Student: How does a small helical protein grip a surface made largely of leucines, valines and aromatic rings? That is the problem posed by this site on the phage gp6-like head-tail connector protein from Martelella alba.

The target sequence is: MTLVTLEQVKAHIAVEFDDDDALLTGQIAAAQNLLERLLGFAIDVTYGGEGQDDVPPALEQAALMLVAHWYANREATVIGETPRYVPFGVREIVNEFRNWSF

The starting design, an 86-residue minibinder, is: SEEEDRLRRAGLRVMIELLYLLLQFMLDPPAVTTDKVENMMKKVRDLIEALENAGNPNYDKQIAQLKSILAFLEELREKVREMENQ

Backbone model:
């Protein structure tokens, strides 16, 4: 599954034309991959399936924000670029709560 | 137990919201206001309180980590305040 749809992204960044659909689709995939790497788990293992909670809105908003950033800076930005600062301990805490949930 | 499941889901939700705030600060610092940081701090404090009220020593590691995160958020709030006053 995809975390956000092309339609959601185009609405978020107010793009009404189709010329960049392939670029945006690649950026959506890159955003999901980056978020999964930062979290330490695949989102579709935890959310959105039968008997699982819906995908948290904050995760959807994070994906939209990443795509918007890369699209706005598409000539100057390396697609899939990892933010330089993630405080130590955040991934460990997410993993503790995720492991505890199972 | 239902309480353990509820706390696990709440904790993961808090951590995902924290991740979003940190990404927002890194990618678009002006979008992060003092109010947003304070709201995040409240969510972290509420989770700490819920875990402490459960009285289960298995949560001690999570509580310690959340308190460290709260201290980080206090520093972030001061940085954001400075940026807002420029």
């Amino acid at each position: 599954m995809t975390l956000v749809t092309l339609e959601q992204v185009k609405a978020h960044i107010a793009v009404e034309f189709d010329d960049d659909d392939a670029l945006l689709t690649g950026q959506i995939a890159a955003a999901q991959n980056l978020l999964e790497r930062l979290l330490g788990f695949a989102i579709d293992v935890t959310y959105g399936g039968e008997g699982q909670d819906d995908v948290p809105p904050a995760l959807e908003q994070a994906a939209l924000m990443l795509v918007a950033h890369w699209y706005a800076n598409r000539e100057a930005t390396v697609i899939g670029e990892t933010p330089r600062y993630v405080p130590f301990g955040v991934r460990e805490i997410v993993n503790e709560f995720r492991n505890w949930s199972f | 137990s239902e309480e353990e499941d509820r706390l696990r889901r709440a904790g993961l939700r808090v951590m995902i919201e924290l991740l979003y705030l940190l990404l927002q600060f890194m990618l678009d610092p002006p979008a992060v206001t003092t109010d947003k940081v304070e709201n995040m701090m409240k969510k972290v404090r509420d989770l700490i309180e819920a875990l402490e009220n459960a009285g289960n020593p298995n949560y001690d590691k999570q509580i310690a980590q959340l308190k460290s995160i709260l201290a980080f958020l206090e520093e972030l709030r001061e940085k954001v305040r400075e940026m807002e006053n420029q």

Tutor: Such side chains favor being buried, but the binder has to match their shape and accommodate nearby polar groups. Initially its first helix lies along the target's nonpolar surface, while its third meets the stretch around target Ile93 and Phe97. All structures and outcomes here are computed predictions, and none comes from an assay. Each candidate makes one or more swaps in the incumbent, the best binder so far, and is compared with it.

Student: Binder Lys61, in the third helix, packs against target Glu96 and forms a salt bridge with it. What does Lys61→Pro do?

Tutor: The rank is essentially unchanged, so the starting design stays. Proline has no steady target contact, and the pose shifts, with binder Leu7 and Arg8 moving from target Trp100 to Phe102. The salt bridge seems dispensable, though the shift could mask its loss.

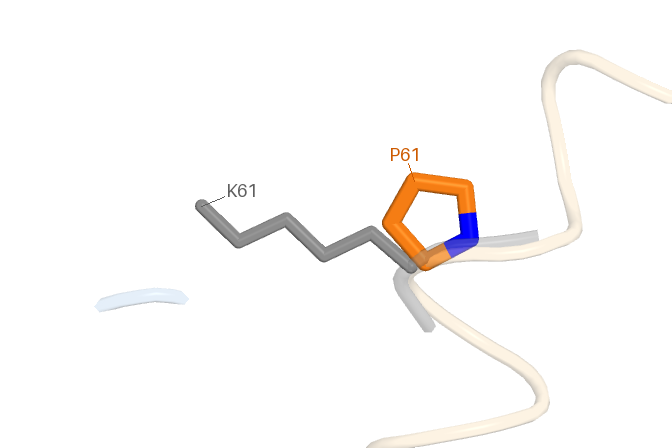
Lys61→Pro, with the old binder laid onto the new pose, the old side chain gray and the new one orange; target residues, blue in these close-ups, are too distant to appear. The close-ups each come from a single predicted structure, whose polar contacts are dashed; the description keeps to bonds found in a majority of the models.

Student: In the first helix, Leu19 rests on target Leu38 and Leu39. How does Leu19→Phe fare?

Tutor: It ranks lower. No reliable pose emerges, so there are no new contacts to read, but a rigid ring may be too bulky for this spot.

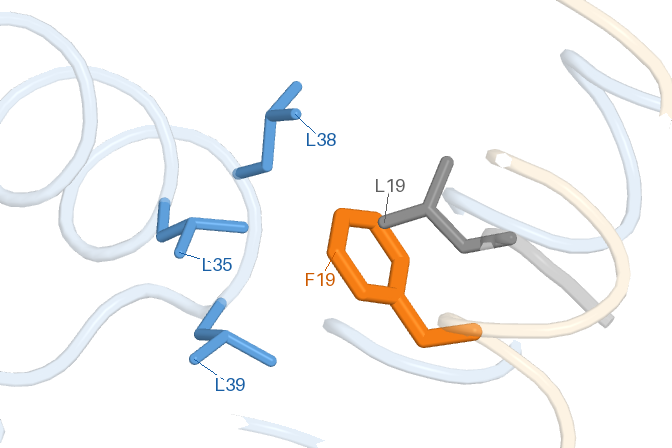
Leu19→Phe beside target Leu35, Leu38 and Leu39.

Student: One turn along, Leu23 touches target Pro83. What about Leu23→Val?

Tutor: This is a poorer predicted binder, and its placement is uncertain. Valine is shorter and branches next to the backbone, so it may lose reach while suiting the helix less well.

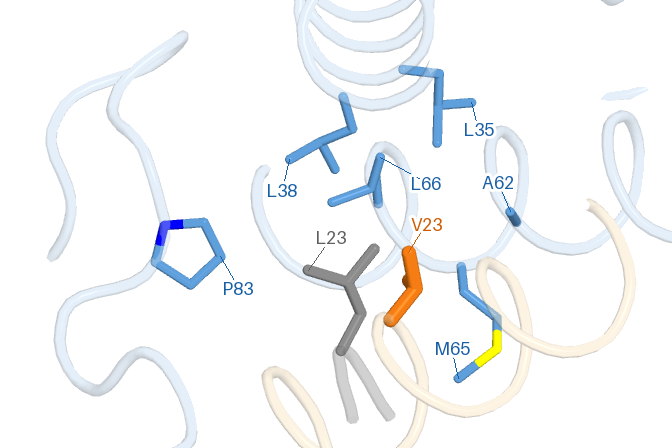
Leu23→Val with target Leu38, Met65, Leu66 and Pro83 among its neighbors.

Student: And Leu12→Val? That first-helix leucine meets target Phe41, Tyr47 and Val94.

Tutor: Predicted affinity decreases, with no dependable arrangement of the two chains. Plausibly it takes leucine's length to reach into that aromatic cluster.

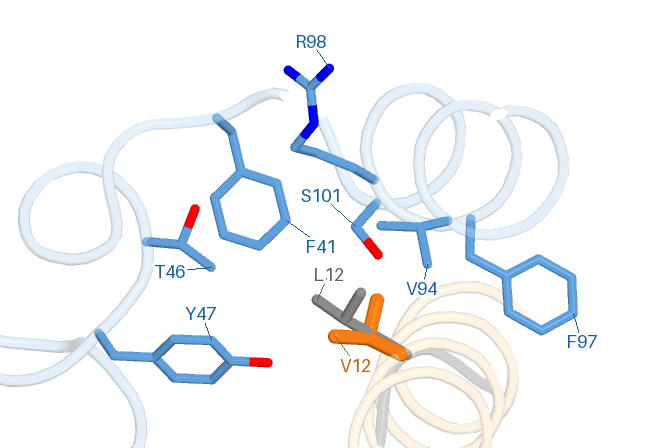
Leu12→Val laid onto the earlier design's pose, near target Phe41, Tyr47 and Val94.

Student: In the third helix, Gln62 lies against target Phe97. What comes of Gln62→Asn?

Tutor: The candidate ranks higher and becomes the incumbent. In a shifted pose, Asn62 contacts target Trp100 and Phe102 and hydrogen-bonds to the backbone of Ser101. The shorter amide may suit the target's C-terminal tail. Binder Leu7 and Arg8 also move to Phe102, but they did so with Lys61→Pro, so that alone is unlikely to explain the gain.

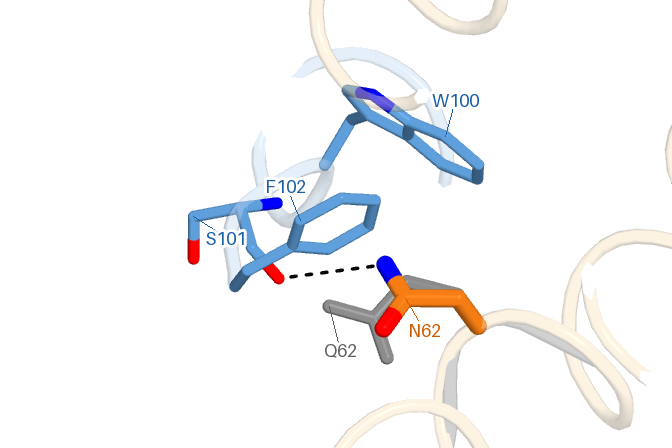
Gln62→Asn, with the old binder laid onto the new pose, beside target Trp100, Ser101 and Phe102.

Student: In the first helix, Met15 now touches target Phe97 and Trp100, and Leu27 touches target Met65, His69 and Pro83. What happens with Met15→Lys/Leu27→Phe?

Tutor: Predicted affinity increases, and both swaps are carried forward. Lys15 keeps the aromatic contacts, adds target Leu39, and hydrogen-bonds to the backbone of Leu39, Phe97, Arg98 and Trp100. Lysine can lay its carbon chain against rings while its tip donates to carbonyl oxygens. Phe27 keeps leucine's partners and adds target Leu66 and Thr82, apparently filling more space. Since the swaps arrive together, neither can claim the credit alone.

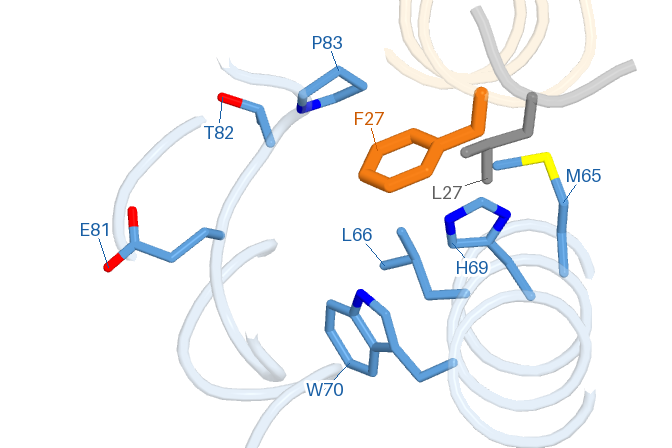
Leu27→Phe with target Met65, Leu66, His69, Thr82 and Pro83.

Student: Suppose that ring, lying between the target's Met65–His69 stretch and its Thr82–Pro83 loop, is changed by Phe27→Arg?

Tutor: The candidate ranks far lower and has no trustworthy pose. Leucine and phenylalanine are both accommodated here, which suggests that the pocket favors nonpolar bulk and poorly compensates a charge for the water it sheds.

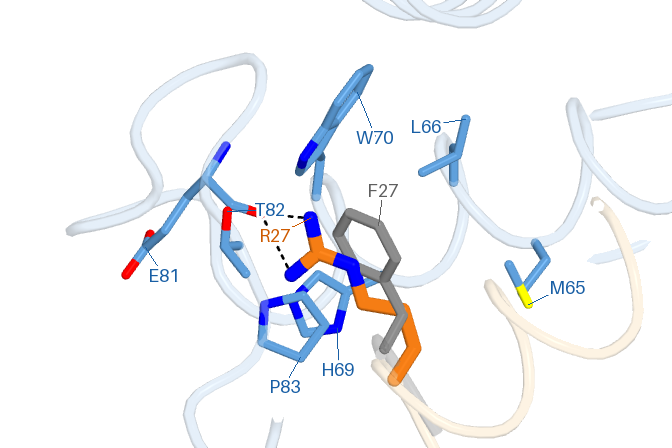
Phe27→Arg with target Met65, Leu66, His69 and Pro83.

Student: Leu18, also in the first helix, contacts target Phe97. How about Leu18→Val?

Tutor: That gives a better predicted binder and a new incumbent. Val18 still touches Phe97. Elsewhere, binder Leu12 gains target Phe102, Ile16 gains target Leu39, and Lys15 trades its backbone bond to Trp100 for one to Phe102. A smaller side chain may let its neighbors settle, though its own contact doesn't explain the gain.

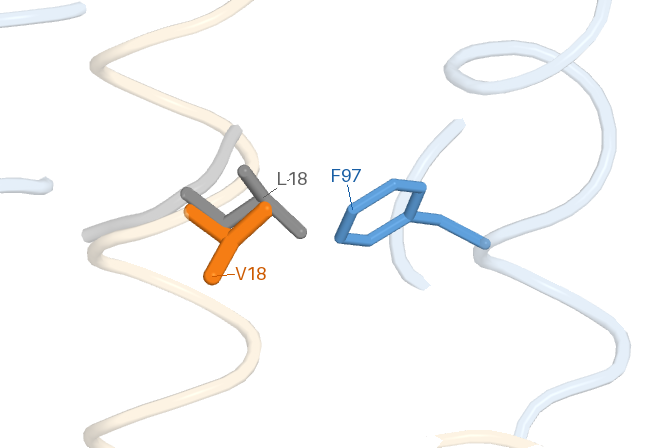
Leu18→Val next to target Phe97.

Student: Binder Ile16 now touches target Leu39, Tyr47, Pro56, Ala58 and Leu59. What is the effect of Ile16→Pro?

Tutor: It ranks lower. Of those partners, proline keeps only Pro56 and Leu59. It probably fills the hollow less fully, and its lack of a backbone NH may disturb the helix.

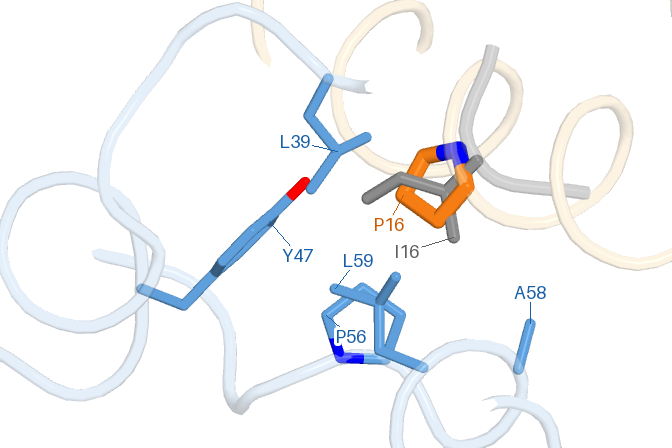
Ile16→Pro with target Leu39, Tyr47, Pro56, Ala58 and Leu59.

Student: Asp28 sits in the loop after the first helix and has no steady target contact. Does Asp28→Gln matter?

Tutor: Predicted affinity decreases. Glutamine finds no steady partner either, while binder Lys15 and Gln65 lose backbone bonds to target Phe102 and Ser101, respectively. Direct contacts don't account for this; perhaps aspartate helps shape the loop.

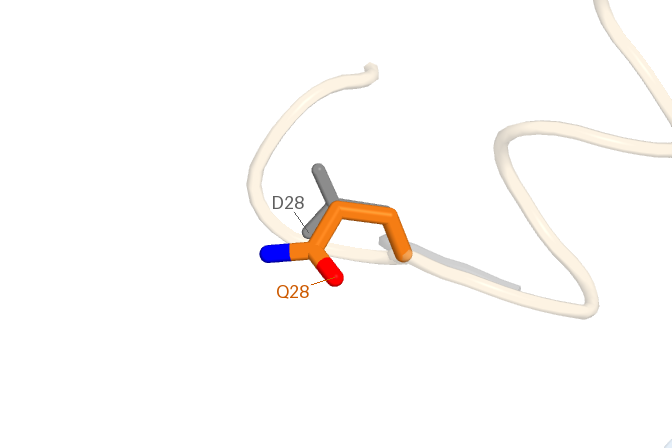
Asp28→Gln, with no target residue near enough to be drawn.

Student: Consider Ile16→Pro/Leu19→Ala. Ile16 occupies the hollow by target Tyr47 and Leu59, and Leu19 now spans target Leu38, Leu39, Val94 and Phe97.

Tutor: The pair makes a much poorer predicted binder, with no convincing pose. Proline alone costs less, so trimming Leu19 probably adds damage by leaving a gap. With the phenylalanine result, this suggests that position 19 needs a side chain of about leucine's size.

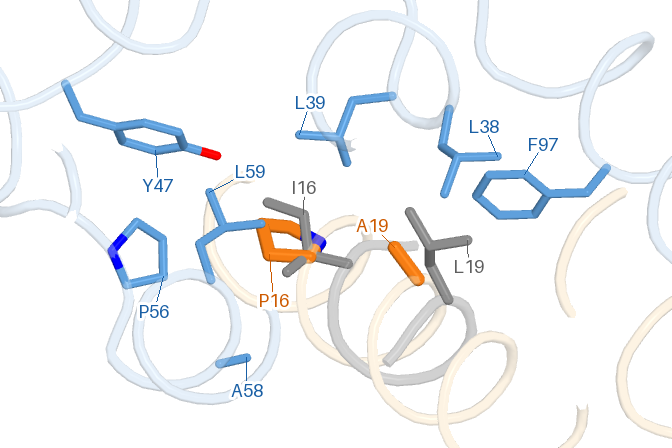
Ile16→Pro/Leu19→Ala with target Leu38, Leu39, Tyr47, Leu59 and Phe97.

Student: In the same helix, Leu22 nestles against target Val90, Ile93, Val94 and Phe97. Where does Leu22→Ile land?

Tutor: It ranks far lower. Isoleucine keeps Val90 and Phe97 but loses Ile93 and Val94, and binder Leu19 loses Val94 too. The two side chains have the same atoms, so the likely cause is shape: branching nearer the backbone fits this target helix less well.

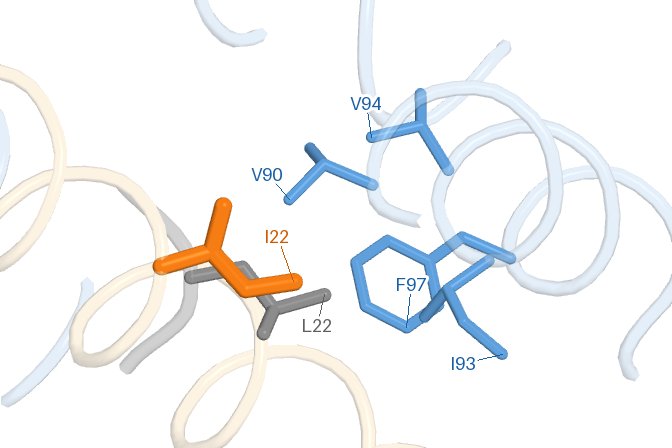
Leu22→Ile against target Val90, Ile93, Val94 and Phe97.

Student: What of Ile16→Pro/Asp28→Gln, combining the hollow around target Leu59 with the loop position that has no steady partner?

Tutor: Predicted affinity decreases sharply, more than with either swap alone. Pro16 again holds only target Pro56 and Leu59. Gln28 now reaches target Met65, but binder Leu12 loses target Phe41 and Phe102. The two penalties appear to accumulate.

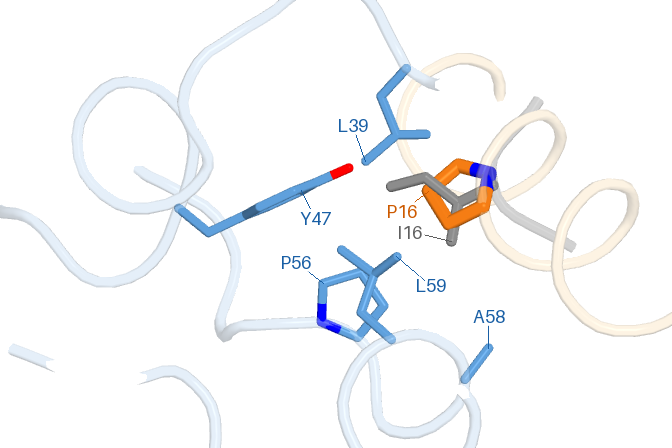
Ile16→Pro from the paired swap, with target Leu39, Tyr47, Pro56, Ala58 and Leu59.

Student: Early in the first helix, Arg9 forms a salt bridge with target Asp53. What does Arg9→Val bring?

Tutor: A far lower rank, and no well-defined pose. Valine can neither reach the carboxylate nor pair with its charge. This bridge may help position the helix, although valine's weaker helix preference could contribute too.

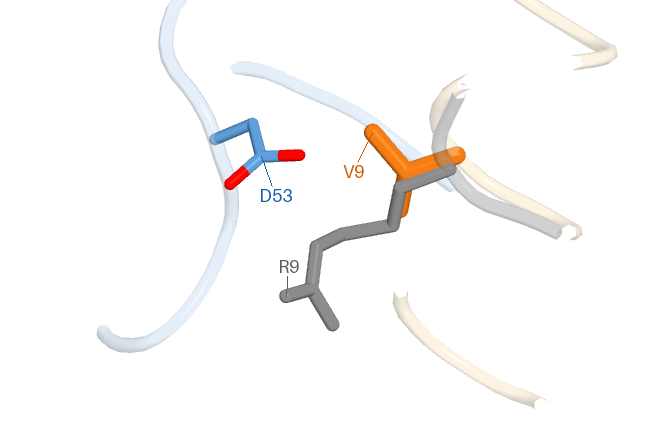
Arg9→Val laid onto the earlier design's pose, near target Asp53.

Student: In the incumbent, Leu23 touches target Leu38. How does Leu23→Phe compare?

Tutor: It is a much poorer predicted binder. The ring actually touches more, meeting target Leu35, Leu38, Ala62 and Leu66. However, binder Leu12 and Lys15 lose their contacts with target Phe102, and Leu19 loses target Val94. The extra bulk may nudge the helix out of its best fit.

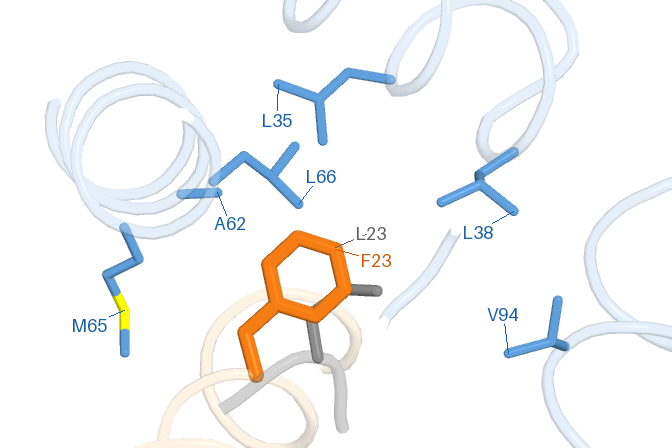
Leu23→Phe among target Leu35, Leu38, Ala62 and Leu66.

Student: Binder Lys15 hydrogen-bonds to the backbone of target Leu39, Phe97 and Phe102, and packs against Leu39, Phe97 and Trp100. What follows from Lys15→Glu?

Tutor: Predicted affinity decreases steeply. Glutamate still touches Phe97 and Trp100, but the backbone bonds vanish. A carboxylate cannot donate to carbonyl oxygens and would tend to repel them. That supports lysine over glutamate, without showing how much lysine gains over methionine.

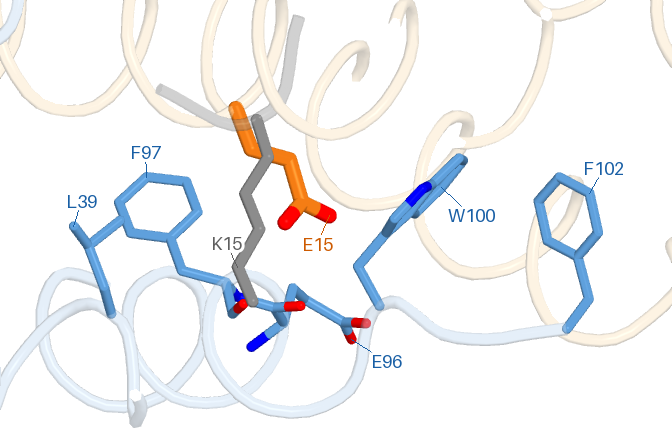
Lys15→Glu with target Leu39, Glu96, Phe97, Trp100 and Phe102.

Student: And Leu23→Lys, at that contact with target Leu38?

Tutor: It ranks far lower, and no pose can be assigned with confidence. The charge would presumably be stranded among nonpolar side chains. Since valine and phenylalanine also do worse, this position seems selective for both size and hydrophobicity.

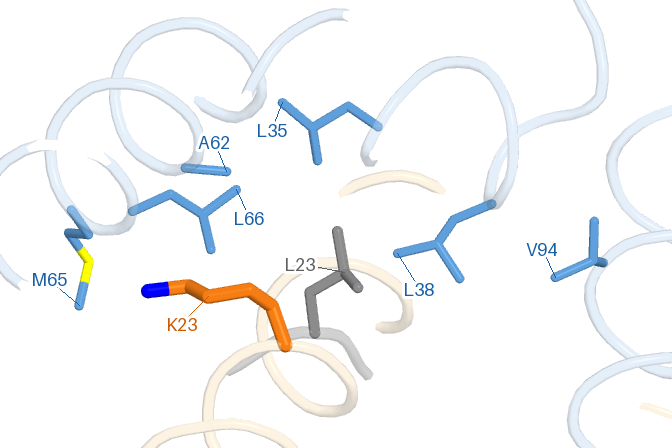
Leu23→Lys among target Leu35, Leu38, Ala62, Met65 and Leu66.

Student: Which design comes out best overall?

Tutor: The one carrying Met15→Lys/Leu18→Val/Leu27→Phe/Gln62→Asn. It ranks far higher than the start, and its interface is predicted with confidence.

Its sequence is: SEEEDRLRRAGLRVKIEVLYLLLQFMFDPPAVTTDKVENMMKKVRDLIEALENAGNPNYDKNIAQLKSILAFLEELREKVREMENQ

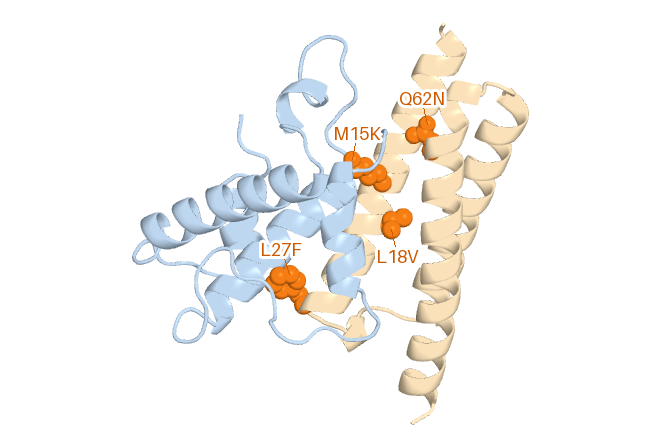
The whole final complex, with the target pale blue, the binder pale orange, and side chains that differ from the start as orange spheres.

Student: So what does this target want from a binder?

Tutor: The predictions favor a first helix with closely fitted nonpolar side chains. That means Leu12 by target Phe41, Ile16 in the hollow by Tyr47 and Leu59, Leu19 and Leu23 on Leu38, and Leu22 along the Val90–Phe97 stretch. A small valine suits binder position 18, and Phe27, adopted together with Lys15, fits between target Met65 and Pro83.

They also favor positive charges that have partners: binder Arg9 with target Asp53, and Lys15 with the target's backbone. In the third helix, Asn62 is preferred beside the target's tail, and Asp28 is worth keeping in the binder's loop, for reasons that remain unclear.

The predictions argue against valine at binder positions 9, 12 and 23, isoleucine at 22, proline at 16, rings at 19 and 23, positive charges at 23 and 27, and a negative charge at 15. On this surface they favor a precise fit, which extra bulk or hydrophobicity does not guarantee.